The target was DNA damage-inducible protein I: MRIEVSIAKTTALPSGALEALNNELSRRIDQQFPAKPSQVTVRFATANNLSVIGGLKEDKDRISEILQETWESADDWFIHDVP

The starting binder was an antibody Fv: VH: EVQLVESGGGLVQPGGSLRLSCAASGFTFKYFFMNWVRQAPGKGLEWVGEIENEEFSYTTHYAESVKGRFTISRDDSKNSLYLQMNSLKTEDTAVYYCARDGQEFDPKKGKLVYNEPWGQGTTVTVSS VL: DIVMTQTPLSLSVTPGQPASISCKSSQSLVDSDGFTLLNWVLQKPGQSPQRLIYEVSNRVSGVPDRFSGSGSGTDFTLKISRVEAEDVGVYYCMQNLDPYTFGQGTKLEIK

The site centred on the target's Lys9 to Pro14 loop and the stretch from Arg43 to Asn49, with Gln68 and Trp71 contributed by a helix. The heavy chain covered the loop, Phe44 and the helix, while the light chain lay around Arg43, Thr46 and Ala47. Binder residues carry H: or L: for their chain, target residues have no prefix, and numbering is sequential along each chain. All structures and effects described here were computed, and none was measured in an experiment. Each candidate was made from the best design at that point, the parent sequence.

The first candidate changed H:glutamate 104 to phenylalanine in CDR-H3, where the glutamate only grazed Ala12. Adding this replacement was predicted to weaken binding, and it was dropped. The new ring and H:Phe32 both met Pro83, and H:Thr28 hydrogen-bonded to the Val82 backbone. These added contacts with the target's tail did not explain the loss.

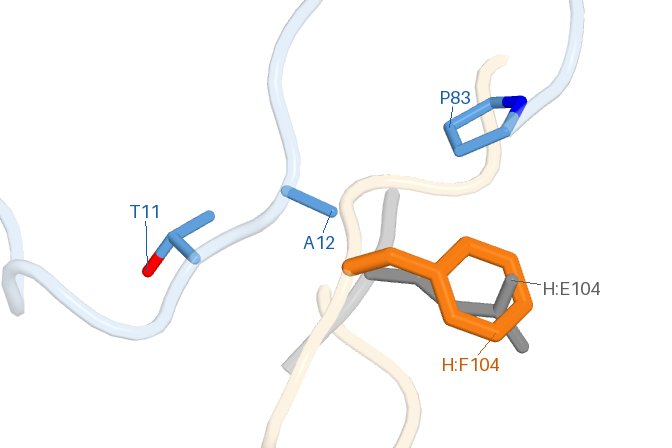
H:glutamate 104 to phenylalanine beside Thr11, Ala12 and Pro83, with the old side chain gray, the new one orange and target residues blue. The close-ups each come from a single predicted structure, whose polar contacts are dashed; a bond that most other predictions lack is treated as absent in the text.

In CDR-L1, L:phenylalanine 35 to isoleucine replaced a ring lying against Ala47 and Asn49. Per the model, this probably enhanced recognition, and the candidate became the parent sequence. Isoleucine kept only Ala47, and H:Gln103 lost its packing against Thr11. A compact aliphatic group may have suited this loop better, though the contacts showed no obvious gain.

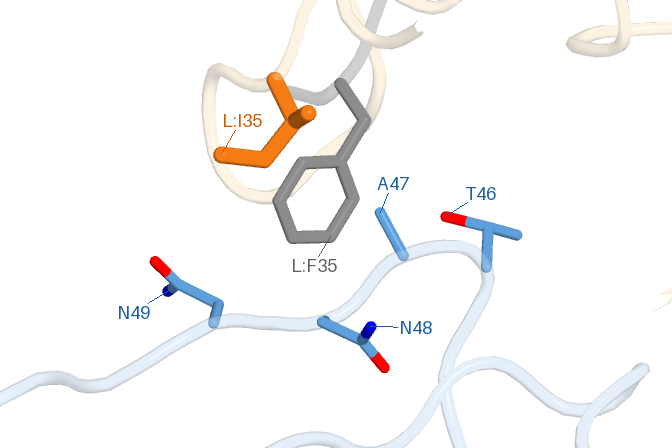
L:phenylalanine 35 to isoleucine, with Thr46, Ala47, Asn48 and Asn49.

Next, H:phenylalanine 56 to leucine was paired with L:isoleucine 35 to leucine. The CDR-H2 ring had rested on Lys9 and Phe44, and the isoleucine on Ala47. For this variant, the modelled interface bound far worse, and no reliable pose emerged. Loss of aromatic packing was a plausible cause, but the two replacements could not be separated.

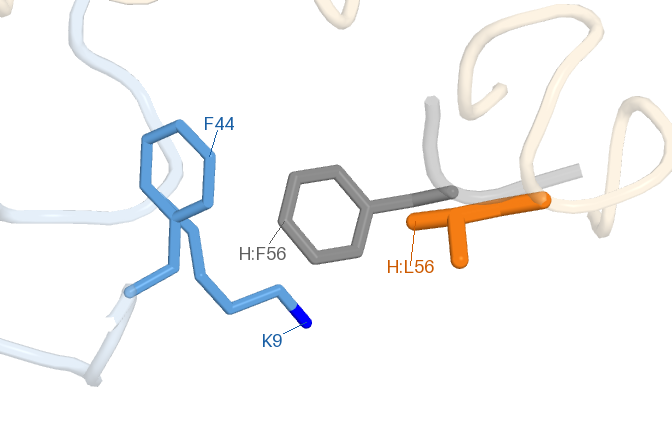
H:phenylalanine 56 to leucine, laid onto the parent's pose beside Lys9 and Phe44.

H:glycine 102 to glutamine put a side chain on a CDR-H3 residue that just brushed Thr10. The change sharply decreased predicted affinity, and the binder could not be placed with confidence. There may have been little room here, or the loop may have needed a backbone conformation that glycine adopts most easily.

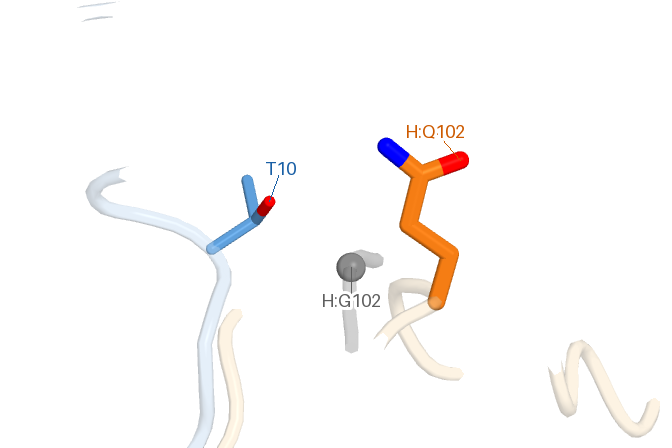
H:glycine 102 to glutamine, next to Thr10.

H:phenylalanine 56 to tyrosine added a hydroxyl to the ring contacting Lys9 and Phe44. This was expected to make binding much weaker. With no dependable pose the reason stayed uncertain, but burying a hydroxyl without a hydrogen-bond partner would be costly. Aromatic character alone was apparently not enough.

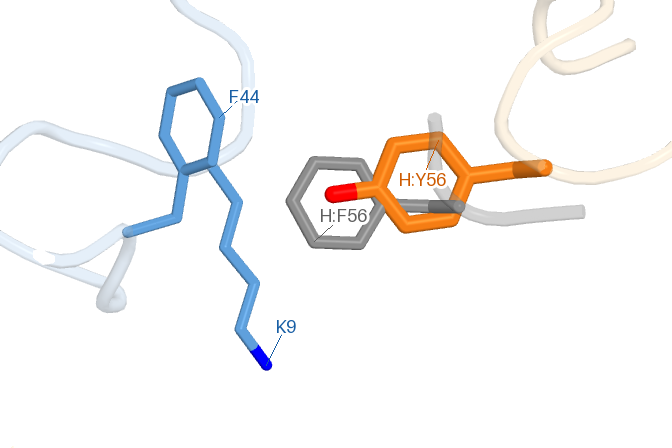
H:phenylalanine 56 to tyrosine, with Lys9 and Phe44.

Another candidate combined H:phenylalanine 33 to proline with H:glycine 102 to alanine. The CDR-H1 ring had covered Lys9 and Thr10, and the glycine lay near Thr10. Per the model, the pair probably impaired recognition severely, leaving no trustworthy arrangement of the complex. Proline removed the aromatic surface and restricted the backbone, while alanine added bulk, and either could have been responsible.

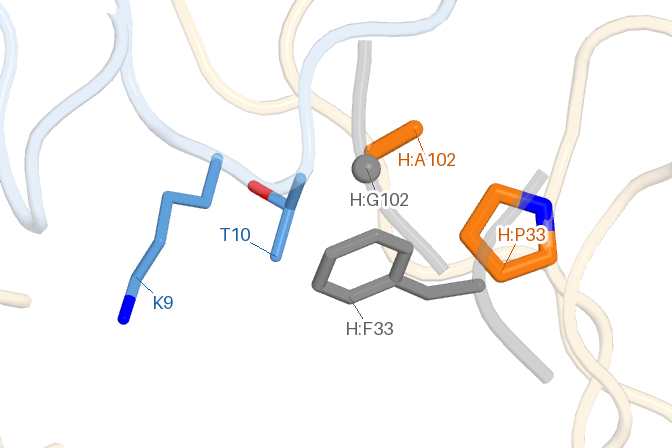
H:phenylalanine 33 to proline and H:glycine 102 to alanine, with Lys9 and Thr10.

H:tyrosine 31 to aspartate came with H:glutamine 103 to glutamate. The CDR-H1 tyrosine had spanned Ala12, Leu13 and Pro14, and both touched and hydrogen-bonded to Asp81. The CDR-H3 glutamine had hydrogen-bonded to Asn48 and, backbone to backbone, to Ala12. For this variant, computed binding was far worse, and the pose was unresolved. Lost ring packing or the new negative charges, one of them near Asp81, might have accounted for it.

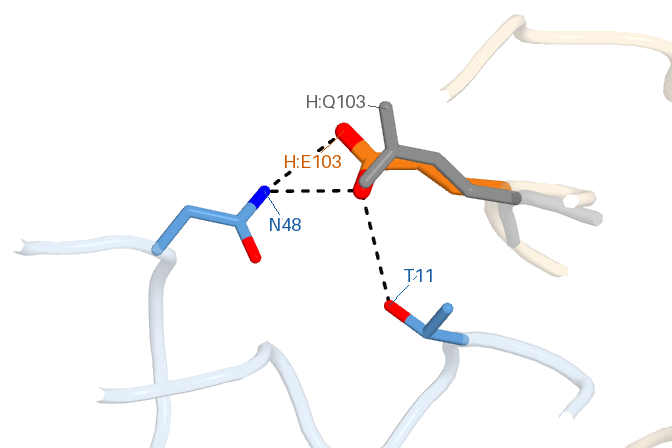
H:glutamine 103 to glutamate, with Thr11 and Asn48.

H:phenylalanine 105 to leucine was tried with L:proline 99 to glycine. The CDR-H3 ring had leaned on Trp71, Ala74 and His80, whereas the CDR-L3 proline had no persistent target contact. Together the changes increased predicted affinity, and both entered the parent sequence. Leucine retained Trp71, H:Leu112 reached Ile7, and H:Lys109 gained a backbone hydrogen bond to Gln68, while H:Tyr31 came off Asp81. CDR-H3 may have settled differently against the helix, helped by either replacement.

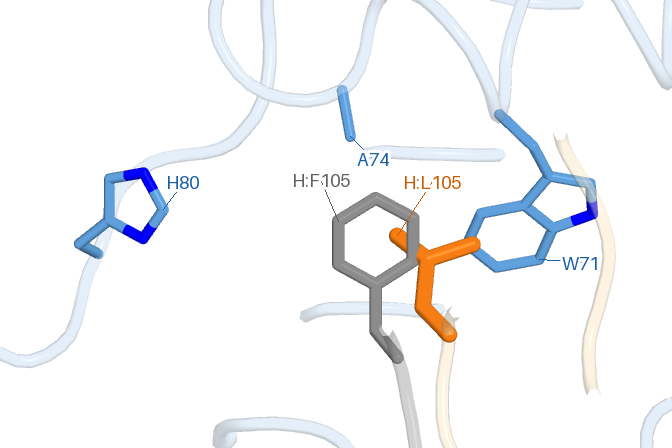
H:phenylalanine 105 to leucine, with Trp71, Ala74 and His80.

H:phenylalanine 33 to tyrosine extended the ring over Lys9 and Thr10. Adding it was predicted to leave binding about the same, so the parent sequence stood. Tyrosine held both contacts, H:Gln103 met Thr11 and L:Leu37 met Thr46. However, the salt bridge from H:Glu52 to Lys9 disappeared, as did packing of H:Asp101 on Thr10 and H:Leu112 on Ile7. Gains and losses may have cancelled.

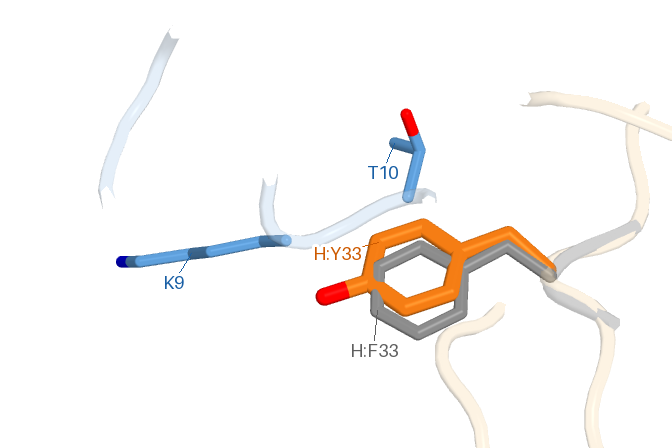
H:phenylalanine 33 to tyrosine, with Lys9 and Thr10.

H:tyrosine 31 to histidine and H:phenylalanine 33 to glycine altered the rings covering Ala12 to Pro14 and Lys9 to Thr10, respectively. Per the model, recognition probably suffered greatly, and no convincing pose was found. Stripping away the phenylalanine side chain likely left the target loop poorly supported, although histidine could have contributed.

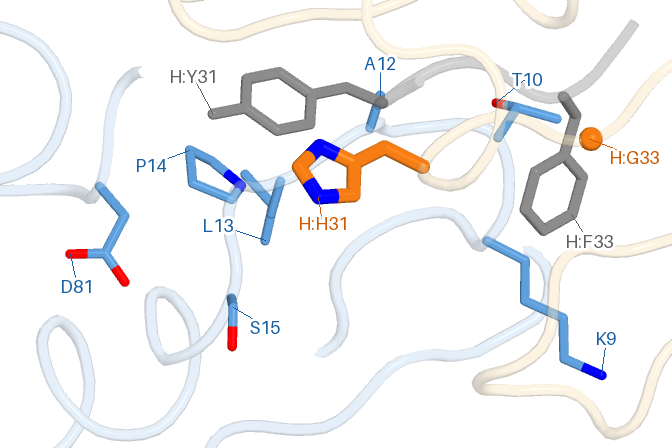
H:tyrosine 31 to histidine and H:phenylalanine 33 to glycine, with Lys9, Thr10, Ala12 to Ser15 and Asp81.

H:tyrosine 31 to leucine was then combined with H:glycine 102 to histidine, at positions facing Ala12 to Pro14 and the edge of Thr10. This variant's interface was computed to bind far worse. Leucine missed Leu13, and histidine hardly engaged Thr10. L:Asp33 gained a hydrogen bond to Ser6, but those from H:Gln103 to Asn48 and H:Lys109 to Gln68 were lost, along with H:Leu112 packing on Ile7. The losses along CDR-H3 suggested that added bulk had displaced the loop.

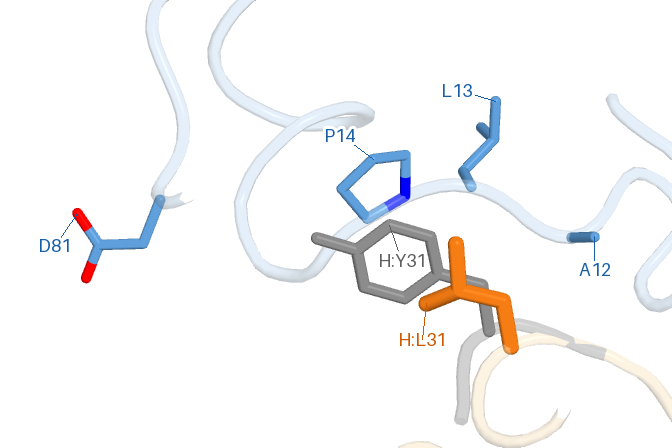
H:tyrosine 31 to leucine, with Ala12, Leu13, Pro14 and Asp81.

Within CDR-H3, H:aspartate 101 to serine accompanied H:lysine 109 to glutamine. The aspartate had pressed against Thr10, and the lysine backbone had bonded to Gln68. The changes raised modelled affinity, and both were carried into the parent sequence. Serine only skimmed Thr10, and glutamine preserved the backbone bond. No new contact explained the gain, though removing charged groups may have lowered the cost of shedding water.

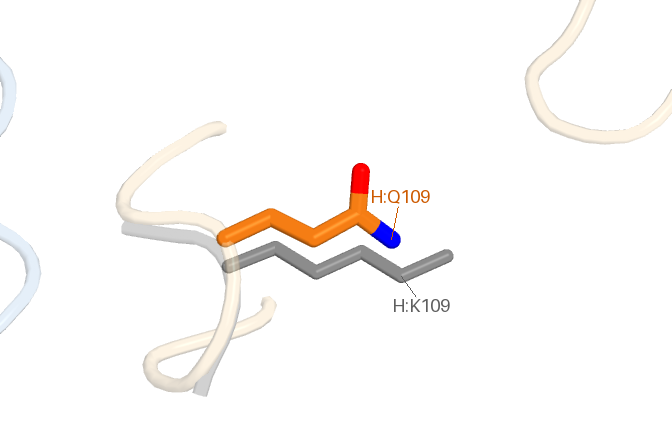
H:lysine 109 to glutamine, with no target residue close enough to be drawn.

H:tyrosine 31 to aspartate was next paired with H:leucine 112 to isoleucine. The tyrosine had lain along Ala12 to Pro14, and the CDR-H3 leucine had bridged Ile7, Thr11 and Trp71. Adding the pair was expected to weaken binding. Aspartate scarcely reached its stretch of loop and isoleucine lost Ile7, although H:Gln103 regained Thr11. Reduced nonpolar packing at either position was a reasonable explanation.

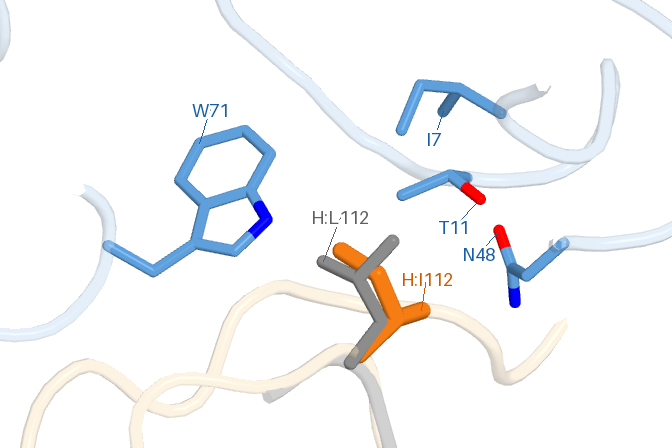
H:leucine 112 to isoleucine, with Ile7, Thr11, Asn48 and Trp71.

H:glutamine 109 to arginine and L:asparagine 96 to aspartate changed a residue bonded through its backbone to Gln68 and a CDR-L3 residue without lasting target contact. Per the model, recognition probably stayed much as it was, and neither was kept. The Gln68 bond survived, the aspartate found no steady target partner, and L:Asp33 hydrogen-bonded to Ser6. A main-chain interaction would explain why lysine, glutamine and arginine all held Gln68.

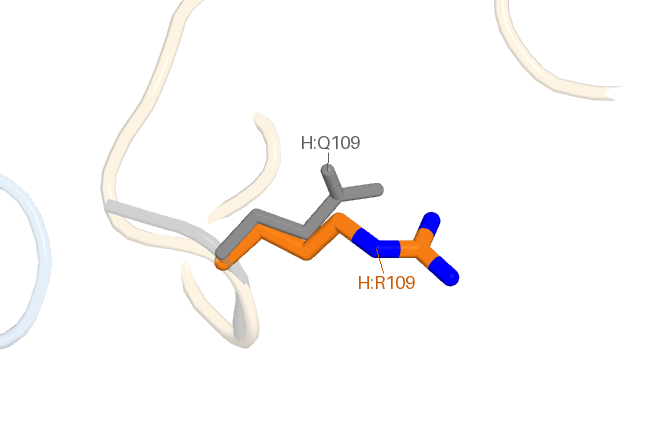
H:glutamine 109 to arginine, with no target residue near enough to appear.

H:phenylalanine 32 to tyrosine came with H:glycine 102 to proline. The CDR-H1 ring had sat against Ala12, with the glycine just reaching Thr10. For this variant, predicted binding was far worse, with no credible pose. Every candidate that replaced this glycine had fared similarly, which cast suspicion on proline, but the tyrosine was never tested alone.

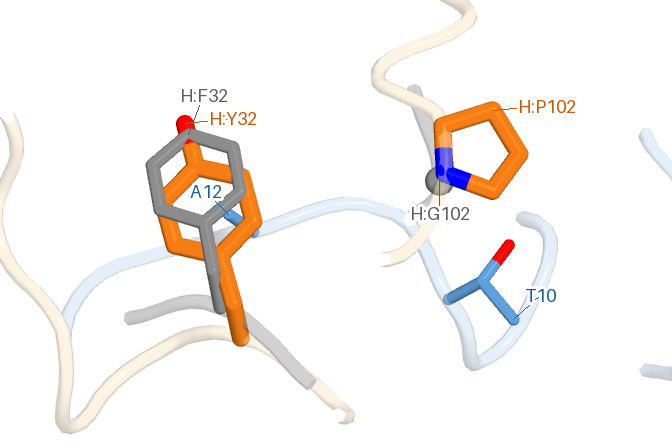
H:phenylalanine 32 to tyrosine and H:glycine 102 to proline, with Thr10 and Ala12.

H:proline 107 to glycine was combined with L:aspartate 31 to glutamate. The CDR-H3 proline had lightly touched Trp71 and Glu72, and the CDR-L1 aspartate had hydrogen-bonded to Thr46. The changes did not appreciably alter computed affinity, and the parent sequence was retained. Glycine kept the glancing contacts, while glutamate lost the hydrogen bond, suggesting that this bond was dispensable or its loss was offset.

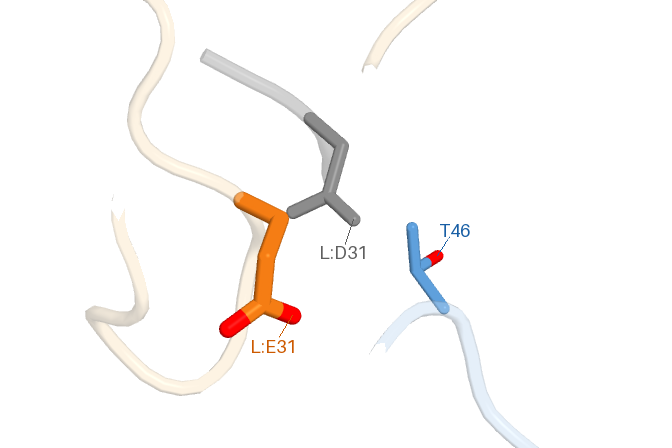
L:aspartate 31 to glutamate, next to Thr46.

H:tyrosine 31 to aspartate was also tried with H:glutamine 103 to arginine. The tyrosine had covered Ala12 to Pro14, and the glutamine had bonded to Ala12 and Asn48. Adding these replacements was predicted to make binding weaker. Aspartate contacted only Ala12. Arginine maintained the backbone bond to Ala12 but rested against Asn48 without hydrogen bonding. Either the reduced loop coverage or the missing bond could have mattered.

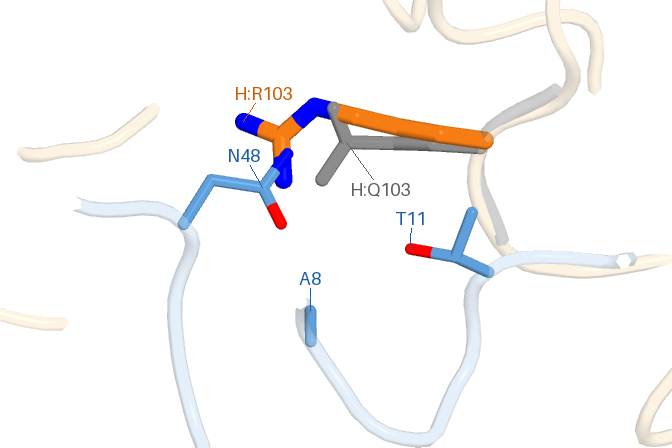
H:glutamine 103 to arginine, with Ala8, Thr11 and Asn48.

The best design overall carried L:Ile35, L:Gly99, H:Ser101, H:Leu105 and H:Gln109. Its predicted binding was far better than that of the starting binder, and its interface was modelled with moderate confidence.

Its sequence was: VH: EVQLVESGGGLVQPGGSLRLSCAASGFTFKYFFMNWVRQAPGKGLEWVGEIENEEFSYTTHYAESVKGRFTISRDDSKNSLYLQMNSLKTEDTAVYYCARSGQELDPKQGKLVYNEPWGQGTTVTVSS VL: DIVMTQTPLSLSVTPGQPASISCKSSQSLVDSDGITLLNWVLQKPGQSPQRLIYEVSNRVSGVPDRFSGSGSGTDFTLKISRVEAEDVGVYYCMQNLDGYTFGQGTKLEIK

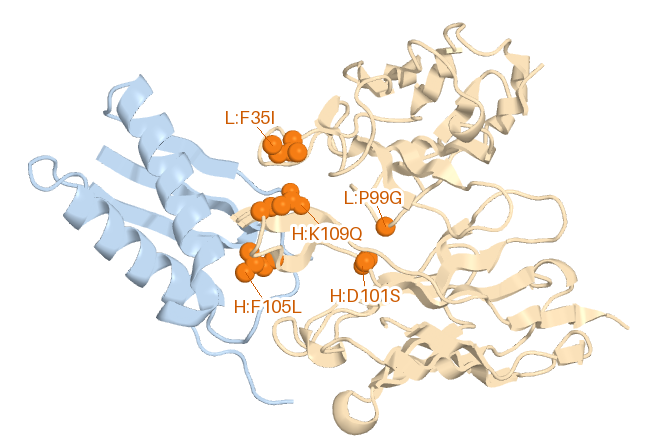
The whole final complex, with the target pale blue, the binder pale orange and side chains that differ from the start as orange spheres.

Taken together, the predictions favored aromatic cover for the target's Lys9 to Pro14 loop: H:Tyr31 along Ala12 to Pro14, H:Phe32 on Ala12, phenylalanine or tyrosine at H:33 over Lys9 and Thr10, and H:Phe56 against Lys9 and Phe44. In CDR-H3 they favored H:Gly102, with H:Gln103 bonding to Ala12 and Asn48 and H:Leu112 reaching Ile7, Thr11 and Trp71. The best design also kept salt bridges from H:Glu52 to Lys9 and L:Asp33 to Arg43, though neither position was varied.

Isoleucine was preferred to phenylalanine at L:35, beside Ala47. H:Leu105 on Trp71 with L:Gly99, and neutral H:Ser101 with H:Gln109, were favored as pairs, and the evidence at H:31, H:32, H:103 and H:112 likewise came only from combined replacements. The predictions argued against a side chain at H:102, a hydroxyl on H:Phe56, phenylalanine at H:104, and combinations that gave up the large aromatic side chain at H:31 or H:33.